Engineer: A tryptophan sits among the strand residues at this site, with a loop tyrosine close by. The target is a cupin domain-containing protein from Archaeoglobi, and the binder is an antibody Fv, numbered sequentially along each chain.

Target: MRLESLKWEDRGVYRVAKGFELSNDCFTQIVEVKPKKEVKKHYHEKQTEIFVILGGEAIMGIGDKVYSAKTGDVFICRPKERHWVKNYGNEPFRILVFKYNYAENDIFWEE

Starting heavy and light chains: VH: EVQLVESGGGLVQPGKSLKLSCEASGFTFSDYSMHWVRQAPGRGLESVAYINYDGSTTKYADAVKGRFTVSRDNAKNLLFLQMNILKSEDTAMYYCARQLSVMDYWGQGTMVTVSS VL: DIQMTQSPSSLPASLGDRVTINCQASQDIGFDLNWYQQKPGKAPKLLIYYAQLLHDGVPSRFSGSGSGRDSSFTISSLESEDIGSYYCQQLKNLPYTFGPGTKLEIK

Here is the predicted structure of the unmutated complex.
Amino acid sequence: MRLESLKWEDRGVYRVAKGFELSNDCFTQIVEVKPKKEVKKHYHEKQTEIFVILGGEAIMGIGDKVYSAKTGDVFICRPKERHWVKNYGNEPFRILVFKYNYAENDIFWEE
Amino acid sequence: EVQLVESGGGLVQPGKSLKLSCEASGFTFSDYSMHWVRQAPGRGLESVAYINYDGSTTKYADAVKGRFTVSRDNAKNLLFLQMNILKSEDTAMYYCARQLSVMDYWGQGTMVTVSS
Amino acid sequence: DIQMTQSPSSLPASLGDRVTINCQASQDIGFDLNWYQQKPGKAPKLLIYYAQLLHDGVPSRFSGSGSGRDSSFTISSLESEDIGSYYCQQLKNLPYTFGPGTKLEIK
Repeated sequence: MRLESLKWEDRGVYRVAKGFELSNDCFTQIVEVKPKKEVKKHYHEKQTEIFVILGGEAIMGIGDKVYSAKTGDVFICRPKERHWVKNYGNEPFRILVFKYNYAENDIFWEE
Repeated sequence: EVQLVESGGGLVQPGKSLKLSCEASGFTFSDYSMHWVRQAPGRGLESVAYINYDGSTTKYADAVKGRFTVSRDNAKNLLFLQMNILKSEDTAMYYCARQLSVMDYWGQGTMVTVSS
Repeated sequence: DIQMTQSPSSLPASLGDRVTINCQASQDIGFDLNWYQQKPGKAPKLLIYYAQLLHDGVPSRFSGSGSGRDSSFTISSLESEDIGSYYCQQLKNLPYTFGPGTKLEIK
């Protein structure tokens, strides 16, 4: 599977491409946070996410910790952990996201 | 090598004007928001002015609103602070600083002294 | 404007000591906080950003913690080159206000 072959859905500050579906509530996707954009603080009640950084650099907050996220870094975001992403750079910040325990309407914005 | 070099400071009488410059090199100036920060002798740091990367947004400390104007020339890698109606309390070292995500680099400063 | 305070205002310490400086904000600033070191006669230098991240080239004896209204800065083992003034700064809302500073001295 190659990046140039993916079907992207533009969601404003980021775009998303569908990955593999492992079950009804477990799948992967690729997310690109656009240059100079941010994903504001939010959390999930049920969903766990694993983030594998594929490209670019950004500042990520997860719970009480802040990271200078770079290619090859791996993070976990557990249920109820507040998280956000700020891409101050000129390149897309690209993330492979593994989602476990996905549920509809399970995103809660705090900013 | 990242450099920010302030100039234009000096001794000036109250009520007069002075224009500070900050010359940037070693990085893509137009990617960065810029700040003027001052420090009176023996005192702490005080934010003076902010200008975003393309110059479309500016903000000022209350003490300088209406008297100071920040501007930038991205083609020439220059940041400016026009200081009008100077007062003795404006006496300070004036620093420029860059910000991409955070304010990570500061110039060495230029001294402004406002005295009769 | 968001008001920032620091404690202590002056901190005499011995080489090798663990040193902690506290910073308080008048409102919740999340992680939007920097720590700076200023040597006499020099420009401030960024040490910590986003309350917890070490700036490139900063020795690992420096650390930051906290969020919200209360943050702290720690030097795990004081060295002679650490003499100077230390400032916190909030970056939540413009103008990005500074704490009043802490003067660190070797006794």

What are we looking at?

Analyst: Every structure and binding effect here is computed, and none is measured. The tryptophan is target Trp84, in a strand patch with Ile59, Val66, Tyr67 and Lys86, and the loop tyrosine is Tyr88. The light chain covers the patch, while the heavy chain reaches target Lys36, Tyr88 and Asn90.

Engineer: Light Tyr50, in CDR-L2, rests against target Ile59, Val66, Trp84 and Lys86 and hydrogen-bonds to Tyr88. What does Y50L do?

Analyst: That design is expected to be a much weaker binder than the start, and it has no reliable docked position. Leucine probably cannot replace the broad ring and its hydroxyl.

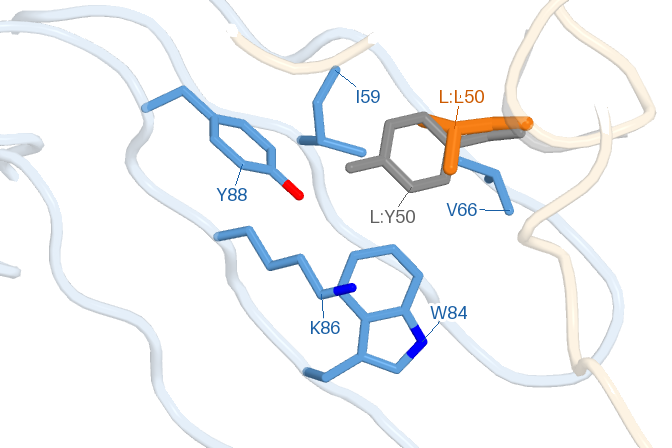
Light Y50L near target Ile59, Val66 and Trp84, with the old side chain gray, the new one orange and target residues blue. These views use one predicted model apiece and draw its polar contacts as dashes; the text counts only contacts that most of the models share.

Engineer: In the same loop, light Leu53 lies against target Ile59, Val66 and Tyr67. How about L53I?

Analyst: A weaker binder is expected, again with uncertain placement. Isoleucine is equally greasy but branches nearer the backbone, so shape may matter here.

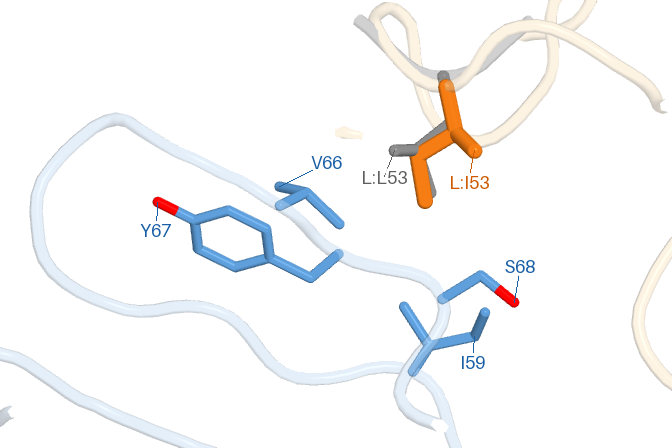
Light L53I near target Ile59, Val66 and Tyr67.

Engineer: And L53F, against those same three residues?

Analyst: It is expected to bind far more weakly, and no dependable complex emerges. The rigid ring may be too bulky for the space leucine fills.

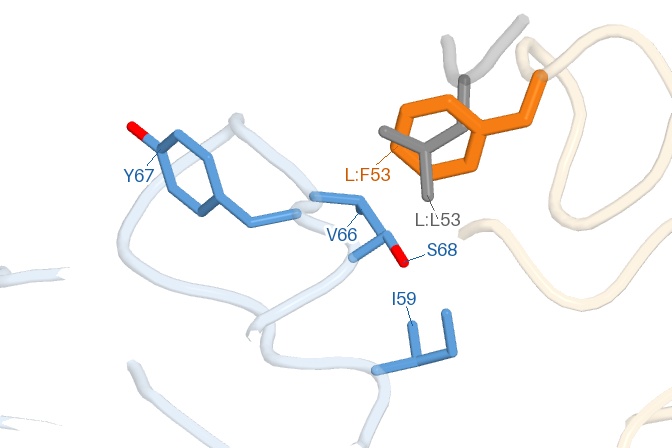
Light L53F near target Ile59, Val66 and Tyr67.

Engineer: Back at light Tyr50, on the patch around target Trp84, what about Y50R?

Analyst: This is expected to be a much weaker binder, with no clear pose. A positive charge likely suits neither the nonpolar surface nor neighboring target Lys86.

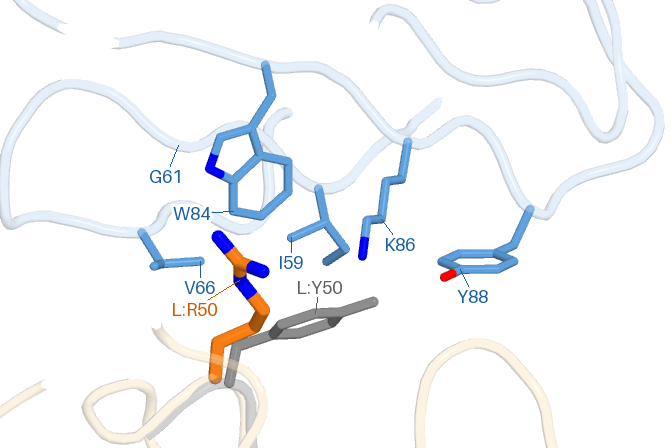
Light Y50R, overlaid on the earlier pose, near target Val66, Trp84 and Lys86.

Engineer: Heavy Leu100 and Ser101, in CDR-H3, both lean on target Tyr88. What happens with L100K and S101P together?

Analyst: The pair is expected to give a stronger binder, so it becomes the best design so far. Heavy Pro101 sits against Tyr88, while Lys100 only grazes Tyr88 and Gly89. Heavy Tyr53 now meets target Lys36, and light Gln52 settles against Lys65 and Val66, though light Tyr50 loses Val66 and Trp84. Proline may stiffen the loop, but neither replacement can be credited alone.

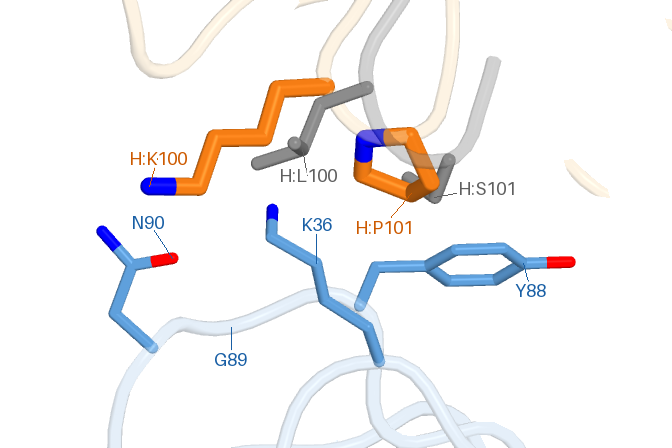
Heavy L100K and S101P near target Tyr88, Gly89 and Asn90.

Engineer: Light Asn93, in CDR-L3, has no lasting contact with the target. What of N93S?

Analyst: Predicted binding is about the same as for the best design so far. Serine makes no steady contact either, and asparagine stays.

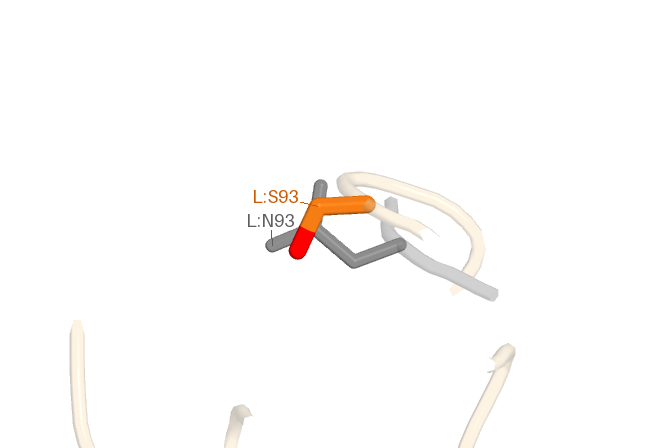
Light N93S, with no target residue near enough to draw.

Engineer: Light Gln52 hydrogen-bonds to the backbone of target Asp64 and Val66 and lies along Lys65 and Val66. How does Q52T fare?

Analyst: We should expect a weaker binder. Threonine keeps none of those contacts steadily, probably because it is too short to reach the backbone as glutamine's amide does.

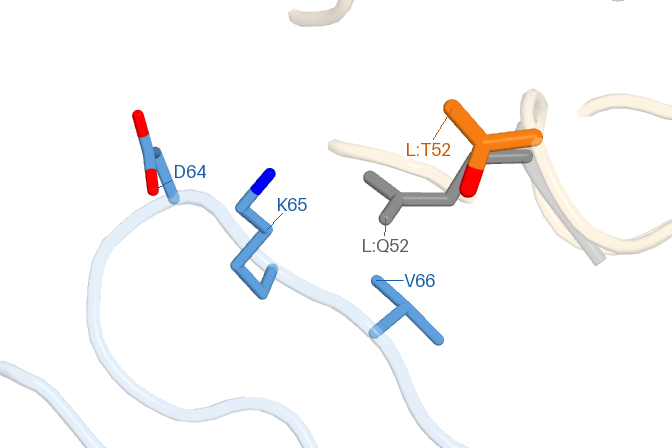
Light Q52T near target Asp64, Lys65 and Val66.

Engineer: Light Leu91, in CDR-L3, makes no steady target contact. What does L91F bring?

Analyst: An expected stronger binder, which becomes the best design so far. The phenylalanine has no steady target contact either, but light Tyr50 regains target Val66. The larger ring may support the binding loops from behind.

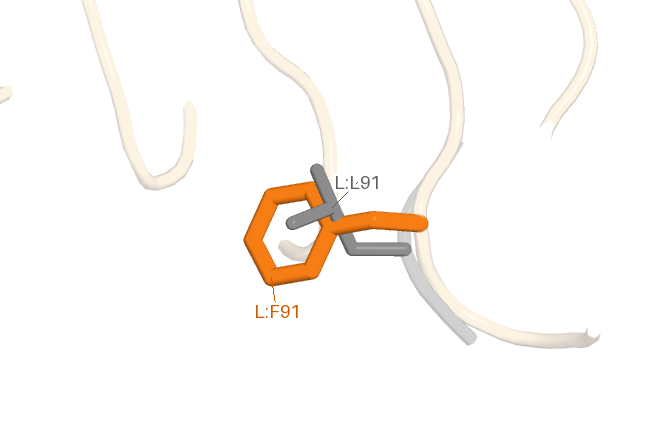
Light L91F, with no target residue near enough to draw.

Engineer: With light Phe91 in place, Asn93 still sits clear of the target. What does N93S do now?

Analyst: The design is expected to be neither a stronger nor a weaker binder to any clear degree. Serine also stays off the target, and it is not kept.

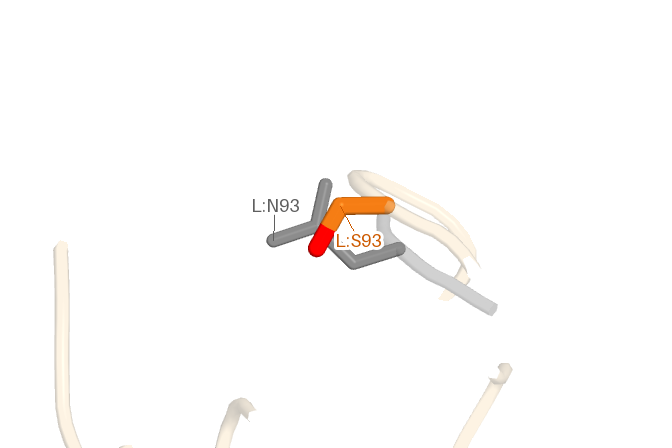
Light N93S, again with no target residue in range.

Engineer: Light Leu53 now touches target Val66, Tyr67 and Ser68. And L53K?

Analyst: A far weaker binder is expected, without a trustworthy pose. Lysine brings charge to a largely nonpolar contact. Taken with isoleucine and phenylalanine, it suggests that this spot needs leucine's shape as well as its greasiness.

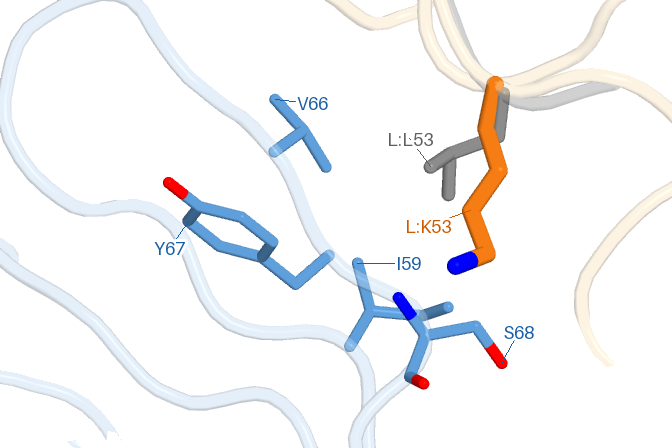
Light L53K, overlaid on the earlier pose, near target Val66, Tyr67 and Ser68.

Engineer: Heavy Pro101 rests on target Tyr88, and light Tyr50 on Ile59 and Val66. What about heavy P101L with light Y50H?

Analyst: Together they are expected to make a much weaker binder. Yet heavy Leu101 keeps Tyr88 and adds Ile59, and light His50 keeps both partners, so the contacts don't explain it. A looser loop or a smaller, more polar ring could be responsible.

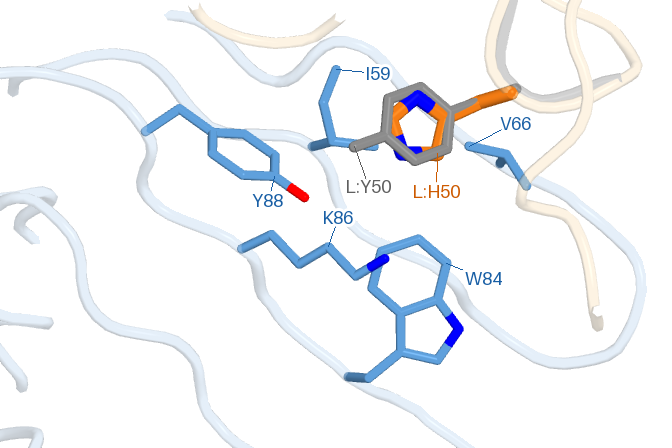
Light Y50H near target Ile59, Val66 and Trp84.

Engineer: Light Phe31, in CDR-L1, covers target Asp64 and Val66. What follows from F31G?

Analyst: Binding is predicted to be much weaker. Glycine holds no steady contact, so the likely cost is the lost cover over Val66, perhaps along with a floppier loop.

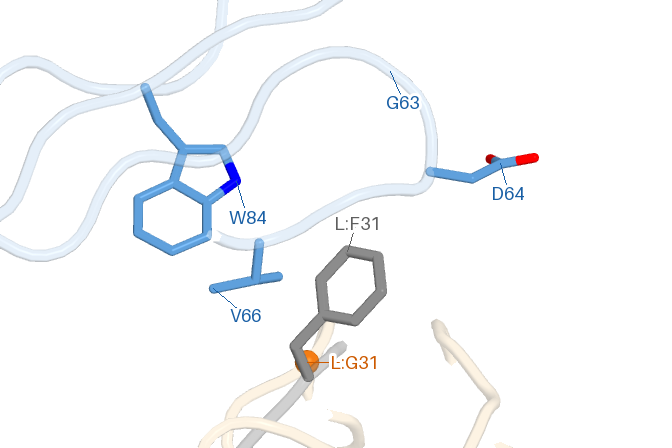
Light F31G near target Asp64, Val66 and Trp84.

Engineer: Heavy Asp31, in CDR-H1, hydrogen-bonds to target Asn90. Suppose heavy D31Y joins light F31S, at that ring over Asp64 and Val66?

Analyst: The combination is expected to be a far weaker binder, and its placement is unresolved. Losing the light-chain ring may be enough, as with glycine, so the effect of heavy D31Y is unknown.

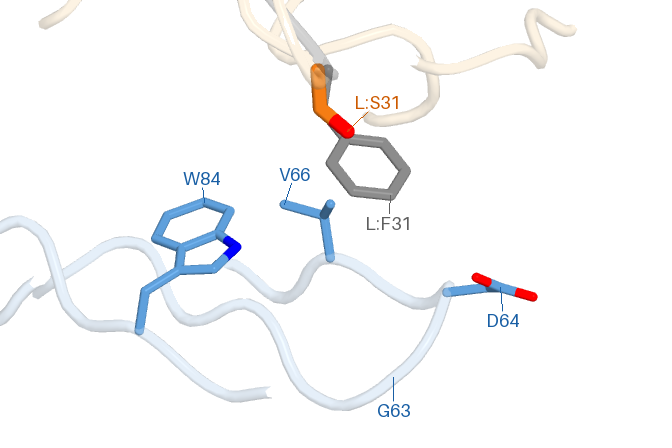
Light F31S near target Asp64, Val66 and Trp84.

Engineer: Light Asp32 forms a salt bridge with target Lys86, and light Tyr50 touches Ile59 and Val66. How do D32Q and Y50F do together?

Analyst: Expect a much weaker binder. Light Gln32 still hydrogen-bonds to Lys86, and Phe50 adds Trp84 and Tyr88 to its partners, while heavy Lys100 loses Tyr88. The extra ring contacts may not repay the lost charge pair, though the missing hydroxyl could also matter.

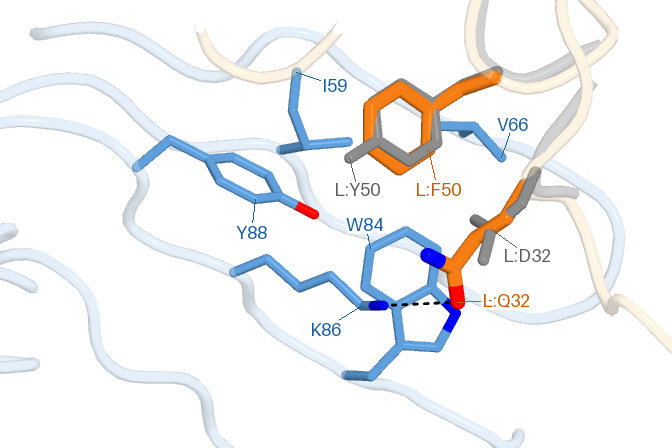
Light Y50F and D32Q near target Trp84, Lys86 and Tyr88.

Engineer: Heavy Ser33, in CDR-H1, has no persistent target contact. What about S33D?

Analyst: It is expected to be a stronger binder and takes over as the best design so far. Aspartate makes no steady contact either, so the contacts leave this unexplained. Longer-range attraction to the target's lysines is only a possibility.

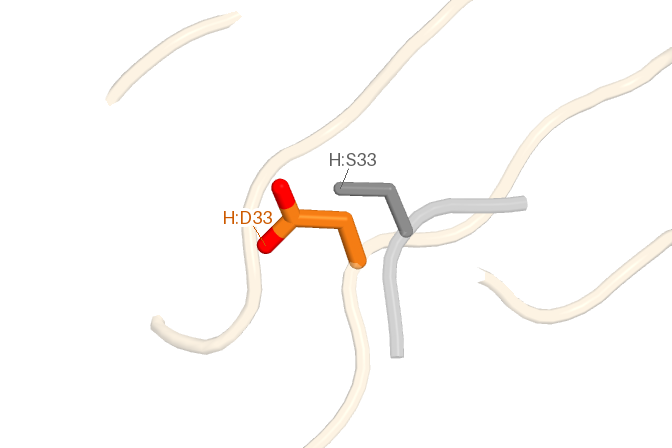
Heavy S33D, with no target residue near enough to draw.

Engineer: Light Leu33, in CDR-L1, likewise has no steady hold on the target. And L33V?

Analyst: That is expected to be a comparable binder. Valine also stays off the target, so the smaller side chain seems tolerated, but leucine remains.

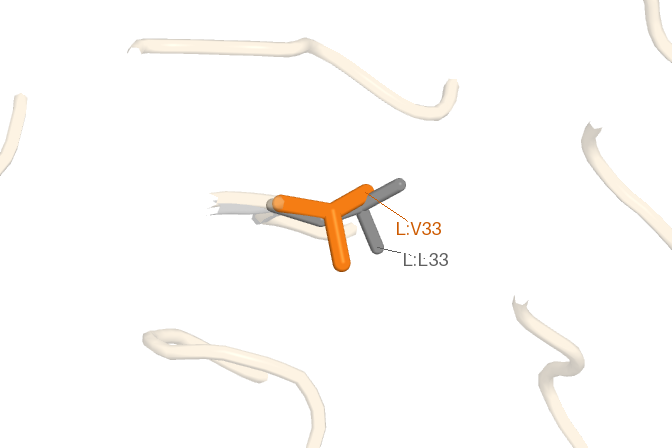
Light L33V, with no target residue near enough to draw.

Engineer: Heavy Pro101 meets target Tyr88, and light Asp32 pairs with Lys86. What happens with heavy P101Y and light D32N?

Analyst: The result is expected to be a much weaker binder. Heavy Tyr101 still lies against Tyr88, but light Asn32 only brushes Lys86. Losing the charge is a plausible cause, although losing the proline cannot be separated from it.

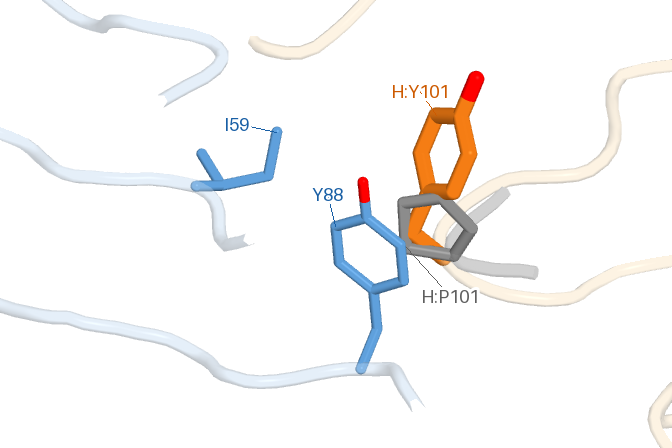
Heavy P101Y near target Ile59 and Tyr88.

Engineer: Which design comes out best overall?

Analyst: The one carrying heavy S33D, L100K and S101P with light L91F. It is expected to be a much stronger binder than the start, with moderate confidence in the modelled interface.

Its sequences are: VH: EVQLVESGGGLVQPGKSLKLSCEASGFTFSDYDMHWVRQAPGRGLESVAYINYDGSTTKYADAVKGRFTVSRDNAKNLLFLQMNILKSEDTAMYYCARQKPVMDYWGQGTMVTVSS VL: DIQMTQSPSSLPASLGDRVTINCQASQDIGFDLNWYQQKPGKAPKLLIYYAQLLHDGVPSRFSGSGSGRDSSFTISSLESEDIGSYYCQQFKNLPYTFGPGTKLEIK

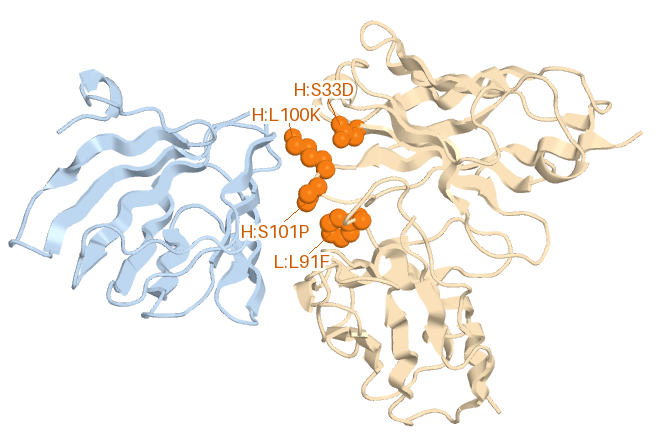
The final complex, with the target pale blue, the binder pale orange and the changed side chains as orange spheres.

Engineer: So what does this target want from a binder?

Analyst: The predictions favor nonpolar cover centered on target Val66. That means light Phe31 over Asp64 and Val66, light Tyr50 on Ile59, Val66 and Trp84, and light Leu53 against Val66 and Tyr67. Light Gln52 supplies an amide long enough to reach the target backbone. A negative charge at light 32 appears to suit Lys86, though it is only ever replaced alongside another residue.

On the heavy side, the predictions favor Lys100 and Pro101 as a pair at target Tyr88, with Tyr53 on Lys36 and Asp31 bonded to Asn90. Light Phe91 and heavy Asp33 are favored without steady target contact. The changes to avoid are a positive charge at light 50 or 53, a differently shaped side chain at light 53, a shorter one at light 52, and loss of the ring at light 31 or 50.